The target is a transcriptional repressor from Actinomycetota, and the binder is a 76-residue, mostly helical minibinder.

Target: MSIDEVLRAQDFRVTRARTLVWQVLDEAQSHLSAADILQRVHDYDESINSSSVYRALSLFAELELVRETRQGELSTWEPAHDDAVIHLRCELCDITIHFDAPTVNNLRKQVGNITNFTPTSIDVRISGVCESCSSAT

Starting binder: QIKIILIIIIQTITRRIARRIRRRAEEYVRRRREEEEEEEENEEKEDEEANAYFQAHLAIDYVYKLSQKIIKIILQ

Co-folded model of the target and the binder:
């Protein structure tokens, strides 16, 4: 189902700002900050103002199409997903690395089997020092 | 060890600056909502609030990017 169809199904107007913000997030390989999103949207259409971008992000977050995460005070956005993902953050250079791990899937199964609790998302974050920063010292 | 200590200090200062930026935006929006007369919401006010939050996000991103550049210089 396209973003246009999702928006119409919920009685929201399909606007160029909303379409471009979604396209930028969907094309990205990683979390994007507000500046990253704005620049990529402007690569397609410079006339889109920043308030329109933020309103689109806020709407998508409200509709659970996008997830906002915060590292310290820095917010980043990505399409919402159910996949178990491990987020590695370097404390020195702040690079973020994503990978799937069987361990997160095992954690999901264990939680689901223990009680009547049904997890809808699991977000595993690990802080440390990347190889580049470790080698530089 | 001194490079790591410097990096930690820079990251601490960066977080403090970023937190202050976020708090200023939140206080601005809160004050406008509290000073609102019994008038209906309008798109102009919603747009002003969205812009305030987004500008804070942009400023925070800039501060973190600057911090990363400084850390890379320290690590070279």
């Amino acid at each position: 189902m396209s973003i246009d169809e999702v928006l119409r199904a919920q009685d929201f107007r399909v606007t160029r700002a909303r379409t471009l913000v979604w396209q930028v997030l969907d094309e990205a390989q990683s979390h994007l900050s507000a500046a990253d999103i704005l620049q990529r949207v402007h690569d397609y259409d410079e006339s889109i103002n920043s308030s329109s971008v933020y309103r689109a992000l806020s709407l998508f977050a409200e509709l659970e199409l996008v997830r906002e995460t915060r590292q310290g005070e820095l917010s980043t956005w990505e399409p919402a997903h159910d996949d178990a993902v491990i987020h590695l953050r370097c404390e020195l250079c702040d690079i973020t690395i994503h990978f799937d791990a069987p361990t997160v899937n095992n954690l999901r199964k264990q939680v689901g089997n223990i009680t009547n609790f049904t997890p809808t998302s699991i977000d595993v974050r690990i802080s440390g020092v990347c190889e580049s920063c470790s080698s530089a010292t | 060890q001194i490079k790591i200590i410097l990096i930690i200090i820079i990251q601490t200062i960066t977080r403090r600056i970023a937190r202050r930026i976020r708090r200023r935006a939140e206080e601005y929006v809160r004050r406008r909502r509290e000073e609102e007369e019994e008038e209906e919401e309008n798109e102009e006010k919603e747009d002003e609030e969205a812009n305030a939050y987004f500008q804070a996000h942009l400023a925070i991103d800039y501060v973190y990017k600057l911090s990363q550049k400084i850390i890379k210089i320290i690590l070279q």

Everything below is computed, structures and outcomes alike: each candidate is judged by how a structure prediction model rates its interface, not by an assay, so whether any of these designs really binds is unknown.

The first candidate carries L75R, near the end of the binder's second helix. L75 is a greasy residue resting against C133 and A136 of the target. When L75R is introduced, the complex with the target is predicted to be no different, so the start stays the current lead. The new arginine finds no lasting partner on the target. My inference is that this contact at the chain's end contributes little to the predicted binding.

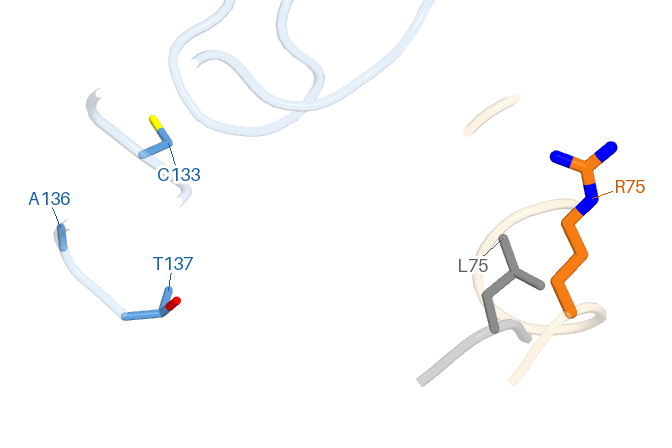
Close-up of L75R with target residues C133, A136 and T137; the old side chain is gray, the new one orange and the target's residues blue. These views use one predicted model apiece and draw its polar contacts as dashes; the text counts only contacts that most of the models share.

Next comes Y64Q/Q68R/L75P, all in helix 2. Y64 makes an H-bond to the backbone of the target's E73 and packs against E73 and L74; Q68 has no stable contact; L75 is the residue from the previous candidate. Relative to the current lead, the affinity of this binder for the target is predicted to be lowered. The model doesn't place the new side chains reliably, so there are no new contacts to read. Glutamine lacks tyrosine's aromatic ring, which may matter beside L74, but proline also disrupts helices, and the trio can't separate the two.

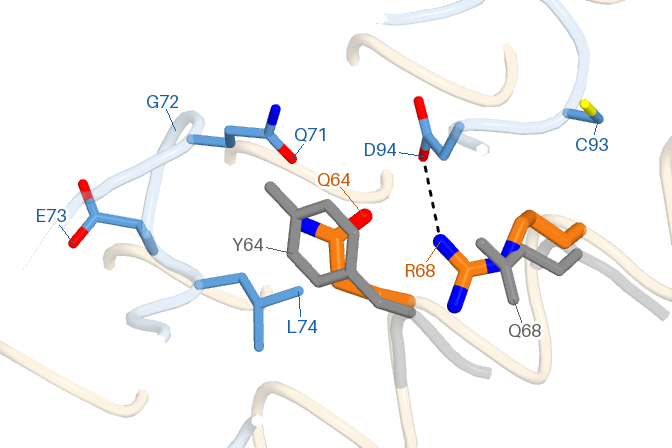
Close-up of Y64Q and Q68R with target residues Q71, G72, E73, L74, C93 and D94.

Now F54M, alone, in the middle of the interface. F54 on helix 2 sits among the target's A34, L38, S50, V53 and Y54. F54M vs. the current lead: predicted stronger, so M54 is carried forward. The methionine touches the same five target residues, while binder N51 loses its H-bond to S50 and D61 stops packing on L74. The contact list therefore doesn't explain the gain. A flexible, unbranched side chain may simply suit this greasy pocket better than a rigid ring.

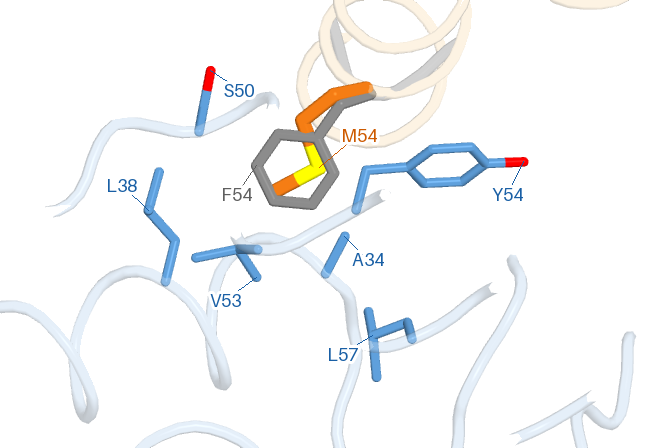
Close-up of F54M with target residues A34, L38, S50, V53, Y54 and L57.

A18G/R22V/L58T touches both helices. On helix 1, A18 packs on the target's E73, and R22 forms a salt bridge with E73 while lying close to the like-charged R70. On helix 2, L58 packs on A34, A35 and L38. Predicted binding by the A18G/R22V/L58T variant falls far short of the current lead's, and the swaps are dropped. No trustworthy placement comes out for any of the three. Valine has no charge to offer E73, a plausible part of the loss, though the other two swaps could share the blame.

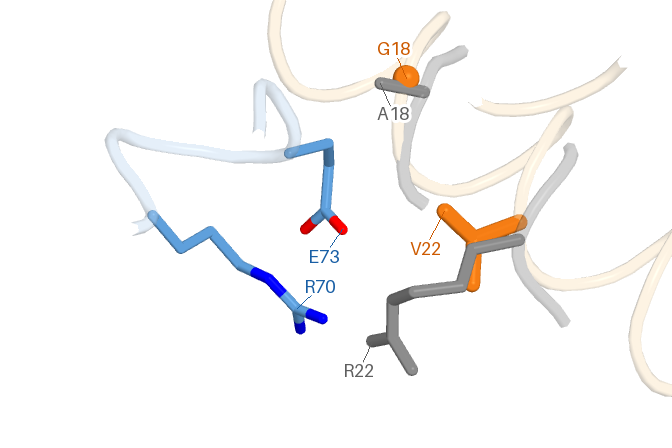
Close-up of R22V and A18G with target residues R70 and E73.

H57V/L58F changes two neighbors on helix 2. H57 packs on the target's A34, Y54 and W77, and L58 on A34, A35 and L38. When H57V/L58F is introduced, the complex with the target is predicted to be weaker, so H57 and L58 stay. V57 keeps Y54 and W77 but loses A34; F58 keeps its contacts and adds S50. Around them, D61 gains contacts with A35 and L74, while M54 lets go of A34 and A50 lets go of S51 and R55. One reading is that the bulkier phenylalanine pushes its neighbors out of place.

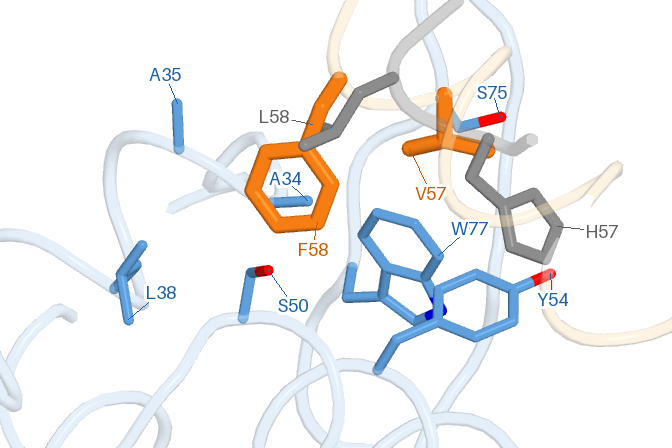
Close-up of L58F and H57V with target residues A34, A35, L38, S50, Y54, S75 and W77.

Consider Y53L/M54F/D61E, also on helix 2. Y53 packs on the target's Y54, M54 fills the pocket described above, and D61 makes an H-bond to S33 and packs on A35. Relative to the current lead, the affinity of this binder for the target is predicted to be greatly lowered, and nothing is kept. The modelled side chains aren't placed well enough to compare contacts. Y53L gives up an aromatic ring and D61E lengthens an acid, but which swap does the damage stays open.

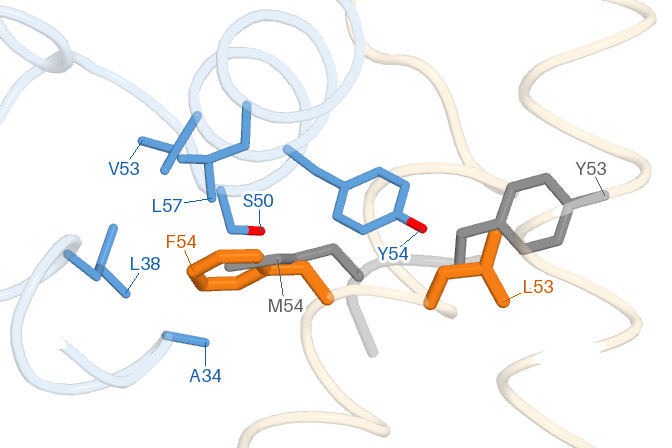
Close-up of M54F and Y53L with target residues A34, L38, S50, V53, Y54 and L57.

R15S is a single swap on helix 1, where R15 only grazes the target's G72 and E73. R15S vs. the current lead: predicted equivalent, so R15 remains. S15 still brushes E73. An arginine with so slight a contact probably has little to lose here, even with an acidic residue nearby.

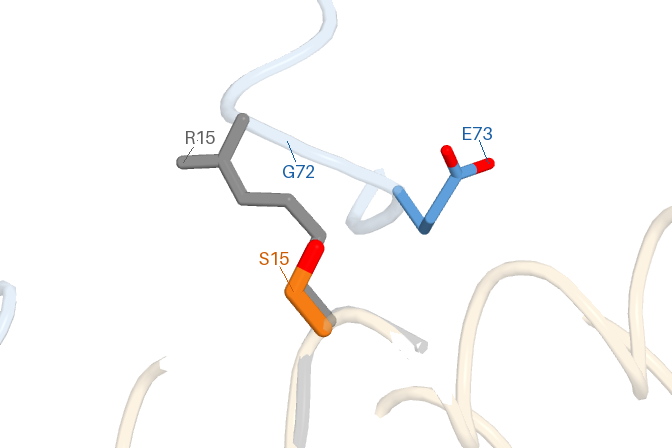
Close-up of R15S with target residues G72 and E73.

R19K/L58F pairs one swap on each helix. R19 packs on the target's E73 and forms a salt bridge with it; L58 packs on A34, A35 and L38. Predicted binding by the R19K/L58F variant trails that of the current lead, so both original residues stay. K19 still packs on E73 but the salt bridge is gone, even though lysine is also positively charged. F58 again adds S50, A50 gains Y54, and M54 loses L38. The missing salt bridge is a reasonable suspect, but F58 is present too.

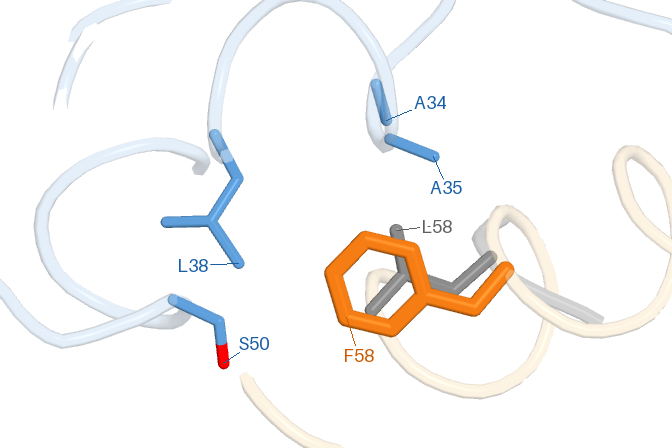
Close-up of L58F with target residues A34, A35, L38 and S50.

Y64K tests position 64 by itself. Y64 makes its H-bond to the backbone of the target's E73 and packs on E73 and L74. When Y64K is introduced, the complex with the target is predicted to be far weaker, and Y64 stays. K64 has no dependable placement. With no other swap involved, the loss belongs to this one: a charged, flexible chain seems a poor stand-in for an aromatic ring that packs and H-bonds at once.

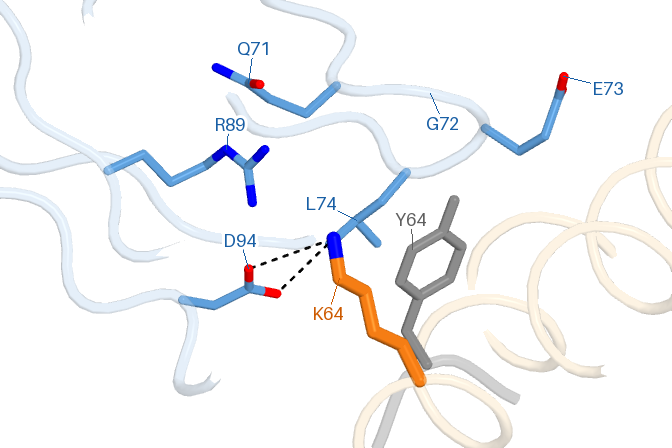
Close-up of Y64K with target residues Q71, G72, E73, L74, R89 and D94.

Q68E sits one turn further along helix 2. In the current lead, Q68 makes an H-bond to the backbone of the target's L92 and packs on L92. Relative to the current lead, the affinity of this binder for the target is predicted to be neither raised nor lowered, so Q68 is retained. E68 holds no lasting contact, and Y64 stops packing on E73. Despite those losses the prediction barely moves, which suggests the glutamine's contacts are dispensable.

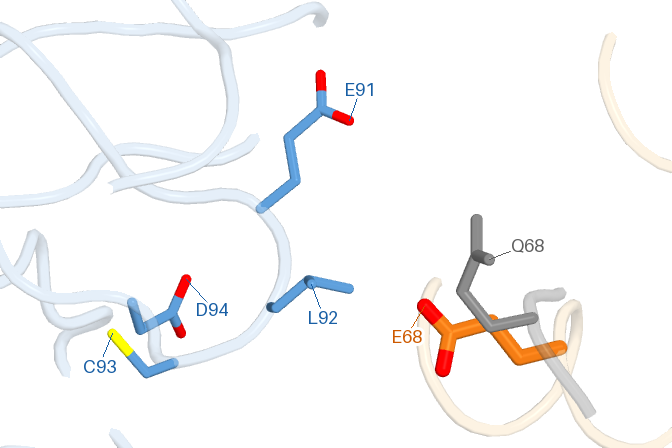
Close-up of Q68E with target residues E91, L92, C93 and D94.

Y53D is another single swap. Y53 on the binder packs on Y54 of the target. Y53D vs. the current lead: predicted far weaker, and Y53 stays. The model can't settle D53 into a clear position. Aspartate is small and charged, so it likely can't replace the packing against the target's aromatic ring.

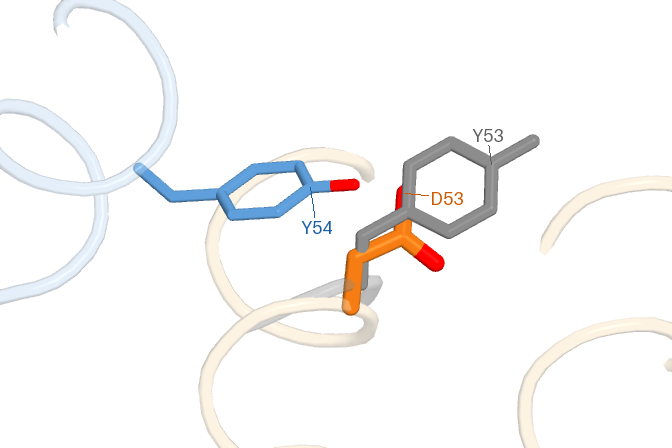
Close-up of Y53D with target residue Y54.

Q11R/E43D comes next. Q11 on helix 1 makes an H-bond to the backbone of the target's E91; E43, at the beginning of helix 2, touches nothing on the target. Predicted binding by the Q11R/E43D variant surpasses that of the current lead, so R11 and D43 are carried forward. R11 now makes H-bonds to the backbone of E91 and L92, packs on E91, L92 and D94, and forms a salt bridge with D94. A positive charge beside two target acids makes sense, and D43 still has no contact, though the pair was only tested together.

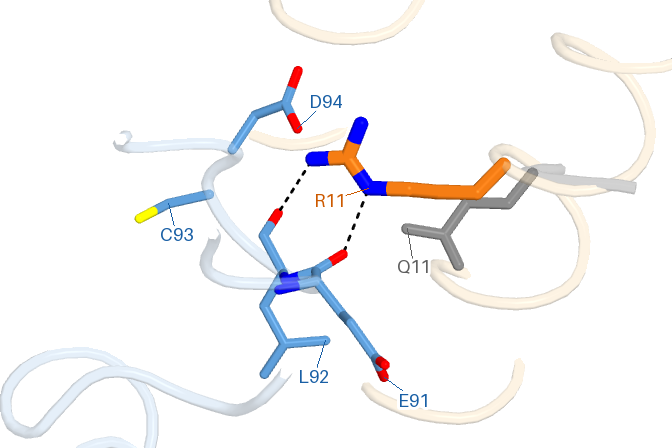
Close-up of Q11R with target residues E91, L92, C93 and D94.

I7M/R22Q returns to helix 1. I7 packs on the target's L92, and R22 packs on R70 and forms a salt bridge with E73. When I7M/R22Q is introduced, the complex with the target is predicted to be far weaker, so I7 and R22 stay. M7 still packs on L92. Q22 packs on E73 without the salt bridge, Y64 loses its H-bond to the backbone of E73, and Q68 gains one to the backbone of C93. Losing the arginine's charge beside E73 is the likelier cause, since M7 keeps its contact.

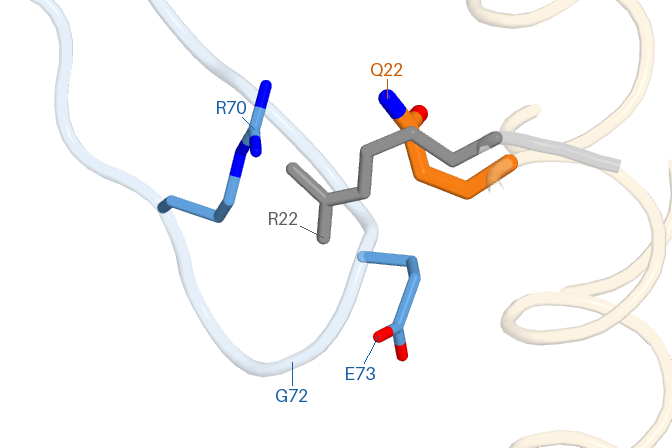
Close-up of R22Q with target residues R70, G72 and E73.

N51Q/M54F brings phenylalanine back to position 54. N51 only skims the target's S50 and S51, while M54 packs on A34, L38, S50, V53 and Y54. Relative to the current lead, the affinity of this binder for the target is predicted to be lowered, so N51 and M54 stay. Q51 gains an H-bond to S50, F54 touches the same five residues as M54, and A50 loses R55. The result fits the earlier preference for methionine at 54, although N51Q may contribute.

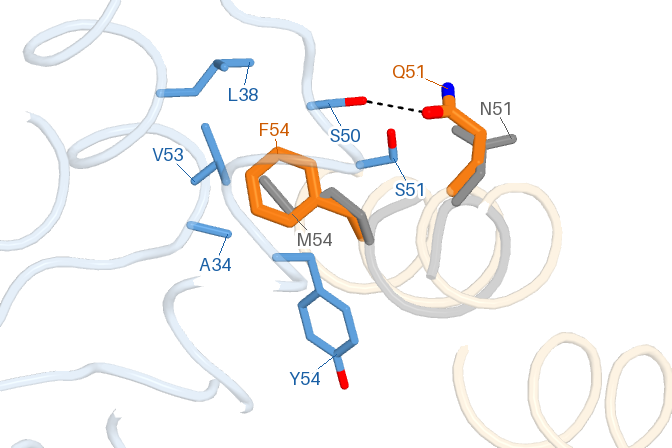
Close-up of M54F and N51Q with target residues A34, L38, S50, S51, V53 and Y54.

R11Y/M54K/K65I alters three contacting residues. R11 has its H-bonds and salt bridge around the target's E91, L92 and D94; M54 sits in its greasy pocket; K65 on helix 2 forms a salt bridge with D36. R11Y/M54K/K65I vs. the current lead: predicted far weaker, and all three are dropped. None of the new side chains gets a reliable position. The trio removes two positive charges that face target acids and puts one into a mostly nonpolar pocket; any of these could hurt.

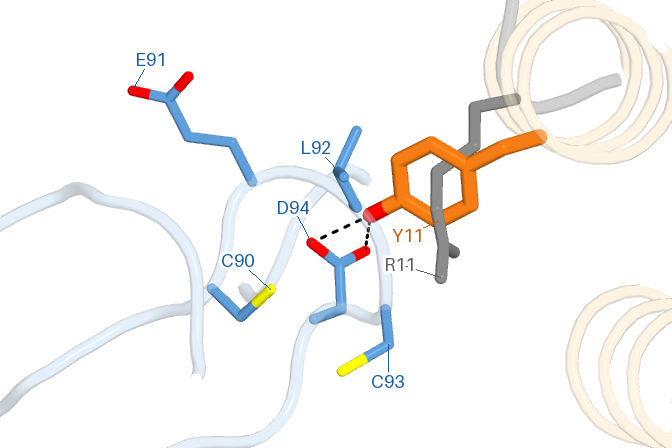
Close-up of R11Y with target residues C90, E91, L92, C93 and D94.

I60L/Y64S/Q68T works along helix 2. I60 packs on the target's E73 and L74, Y64 makes its H-bond to the backbone of E73 and packs on E73 and L74, and Q68 grazes D94. Predicted binding by the I60L/Y64S/Q68T variant trails that of the current lead, so the originals stay. L60 keeps only E73, S64 just reaches L74, and T68 skims C93. R22 picks up H-bonds to the backbone of E73 and to S75, and D61 packs on S33, but R19 loses its salt bridge with E73 and L58 loses A34. Serine is far smaller than tyrosine, which probably accounts for some of the lost packing.

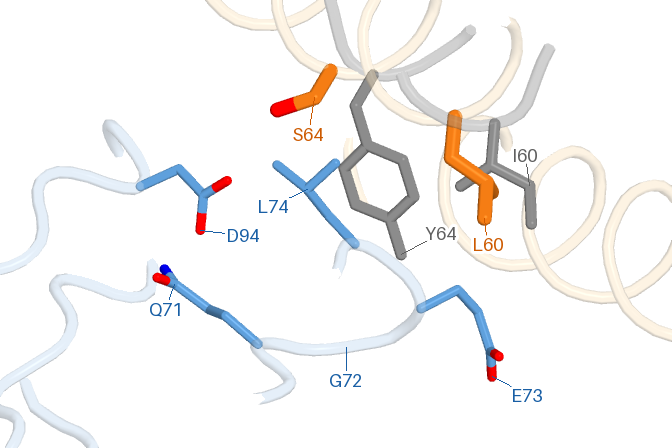
Close-up of Y64S and I60L with target residues Q71, G72, E73, L74 and D94.

N42D/E49F/Y53M mixes a loop swap with two on helix 2. N42 and E49 have no steady contact with the target; Y53 packs on Y54. When N42D/E49F/Y53M is introduced, the complex with the target is predicted to be tighter, so D42, F49 and M53 are carried forward. M53 still packs on the target's Y54, while D42 and F49 touch nothing there. Elsewhere, D43 gains a salt bridge with R55 and R15 gains one with D94, while R11 loses its salt bridge with D94 and its H-bond to the backbone of E91. The new D43–R55 pairing of opposite charges may help, but credit can't be split among the three swaps.

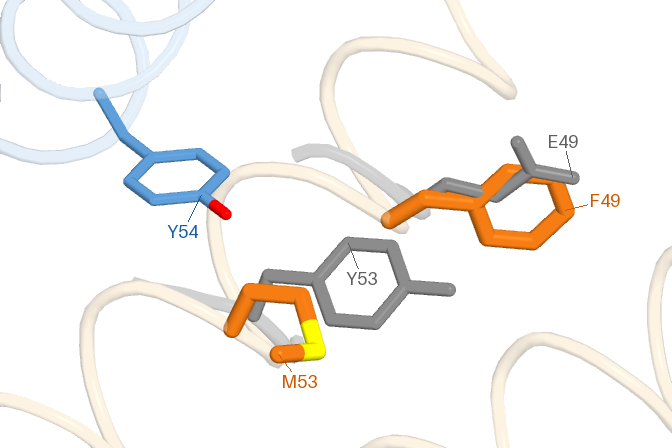
Close-up of Y53M and E49F with target residue Y54.

E36V/E37G/N51G covers the end of helix 1, the loop after it, and helix 2. E36 and E37 don't contact the target, and N51 only brushes S50 and S51. Relative to the current lead, the affinity of this binder for the target is predicted to be raised, so V36, G37 and G51 are carried forward. V36 and G37 still make no contact, and G51 merely brushes S51. Nothing at the interface explains the improvement; an effect on the binder's own fold is possible but not shown.

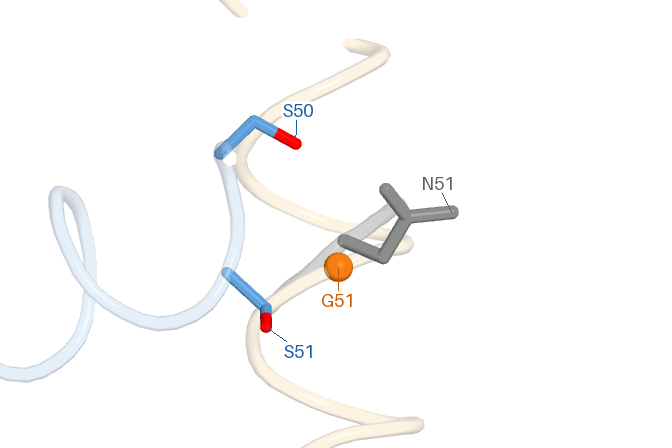
Close-up of N51G with target residues S50 and S51.

A18L/D47Y/M53K spans both helices. A18 packs on the target's E73, D47 makes an H-bond to S51 and a salt bridge with R55, and M53 packs on Y54. A18L/D47Y/M53K vs. the current lead: predicted far weaker, so none is kept. L18 still packs on E73 and K53 on Y54, but Y47 trades the salt bridge for an H-bond to N49 and packing on S51 and R55. R11 regains its salt bridge with D94 and Y64 adds packing on D94, yet D43 loses R55, A50 loses S51 and Y54, and D61 ends up near the like-charged D36. Losing both acidic partners of R55 is a likely contributor.

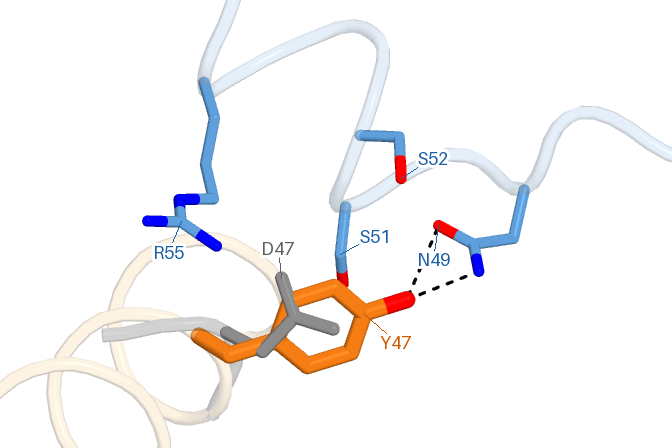
Close-up of D47Y with target residues N49, S51, S52 and R55.

That leaves the E36V/E37G/N51G candidate as the overall best. Against the start it carries Q11R, E36V, E37G, N42D, E43D, E49F, N51G, Y53M and F54M, and it is predicted to be far stronger.

Final binder: QIKIILIIIIRTITRRIARRIRRRAEEYVRRRREEVGEEEEDDEKEDEFAGAMMQAHLAIDYVYKLSQKIIKIILQ

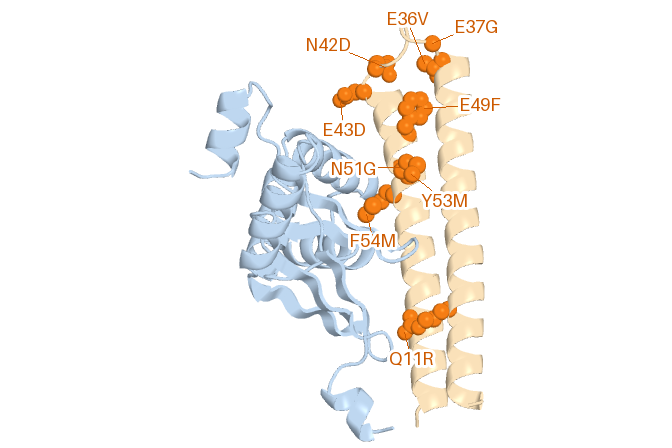
The whole final complex, target pale blue and binder pale orange, with the side chains that differ from the start shown as orange spheres.

So what does this target want? The predictions favor a greasy stretch on helix 2 facing the target's A34, A35, L38, V53, Y54 and W77. Position 54 wants methionine: it beats phenylalanine in a direct swap, and both candidates that restore phenylalanine do worse, though in company. Position 53 should be able to pack on the target's Y54. Tyrosine and methionine both serve, aspartate alone is very costly, and lysine appears in a losing trio. Leucine is the safest choice at 58, since phenylalanine and threonine appear only in losing combinations.

Y64 is the clearest residue to keep. Lysine there is heavily penalized on its own, and glutamine and serine both turn up in weaker groups. Its ring and its H-bond to the backbone of E73 seem to work together.

Charge should mirror the target. Arginines at 19 and 22 suit E73, and R11 suits the E91–D94 stretch, while acids at 43 and 47 suit R55 and K65 suits D36. The evidence for each is suggestive, because these positions were only changed alongside others.

Positions 15, 68 and 75 look forgiving, as single swaps there leave the prediction about level. Proline at 75 is a separate question, tested only within a losing trio. The gains that came with changes at 36, 37, 42, 49 and 51 are worth keeping as sets, without assigning credit to any one residue.

What to avoid, then, is charge in the greasy stretch, small or charged replacements for Y64, and the loss of charges that face an opposite charge on the target. Extra contacts are also no guarantee: F58 gains one and Q51 gains an H-bond, yet every candidate carrying either is predicted to be weaker.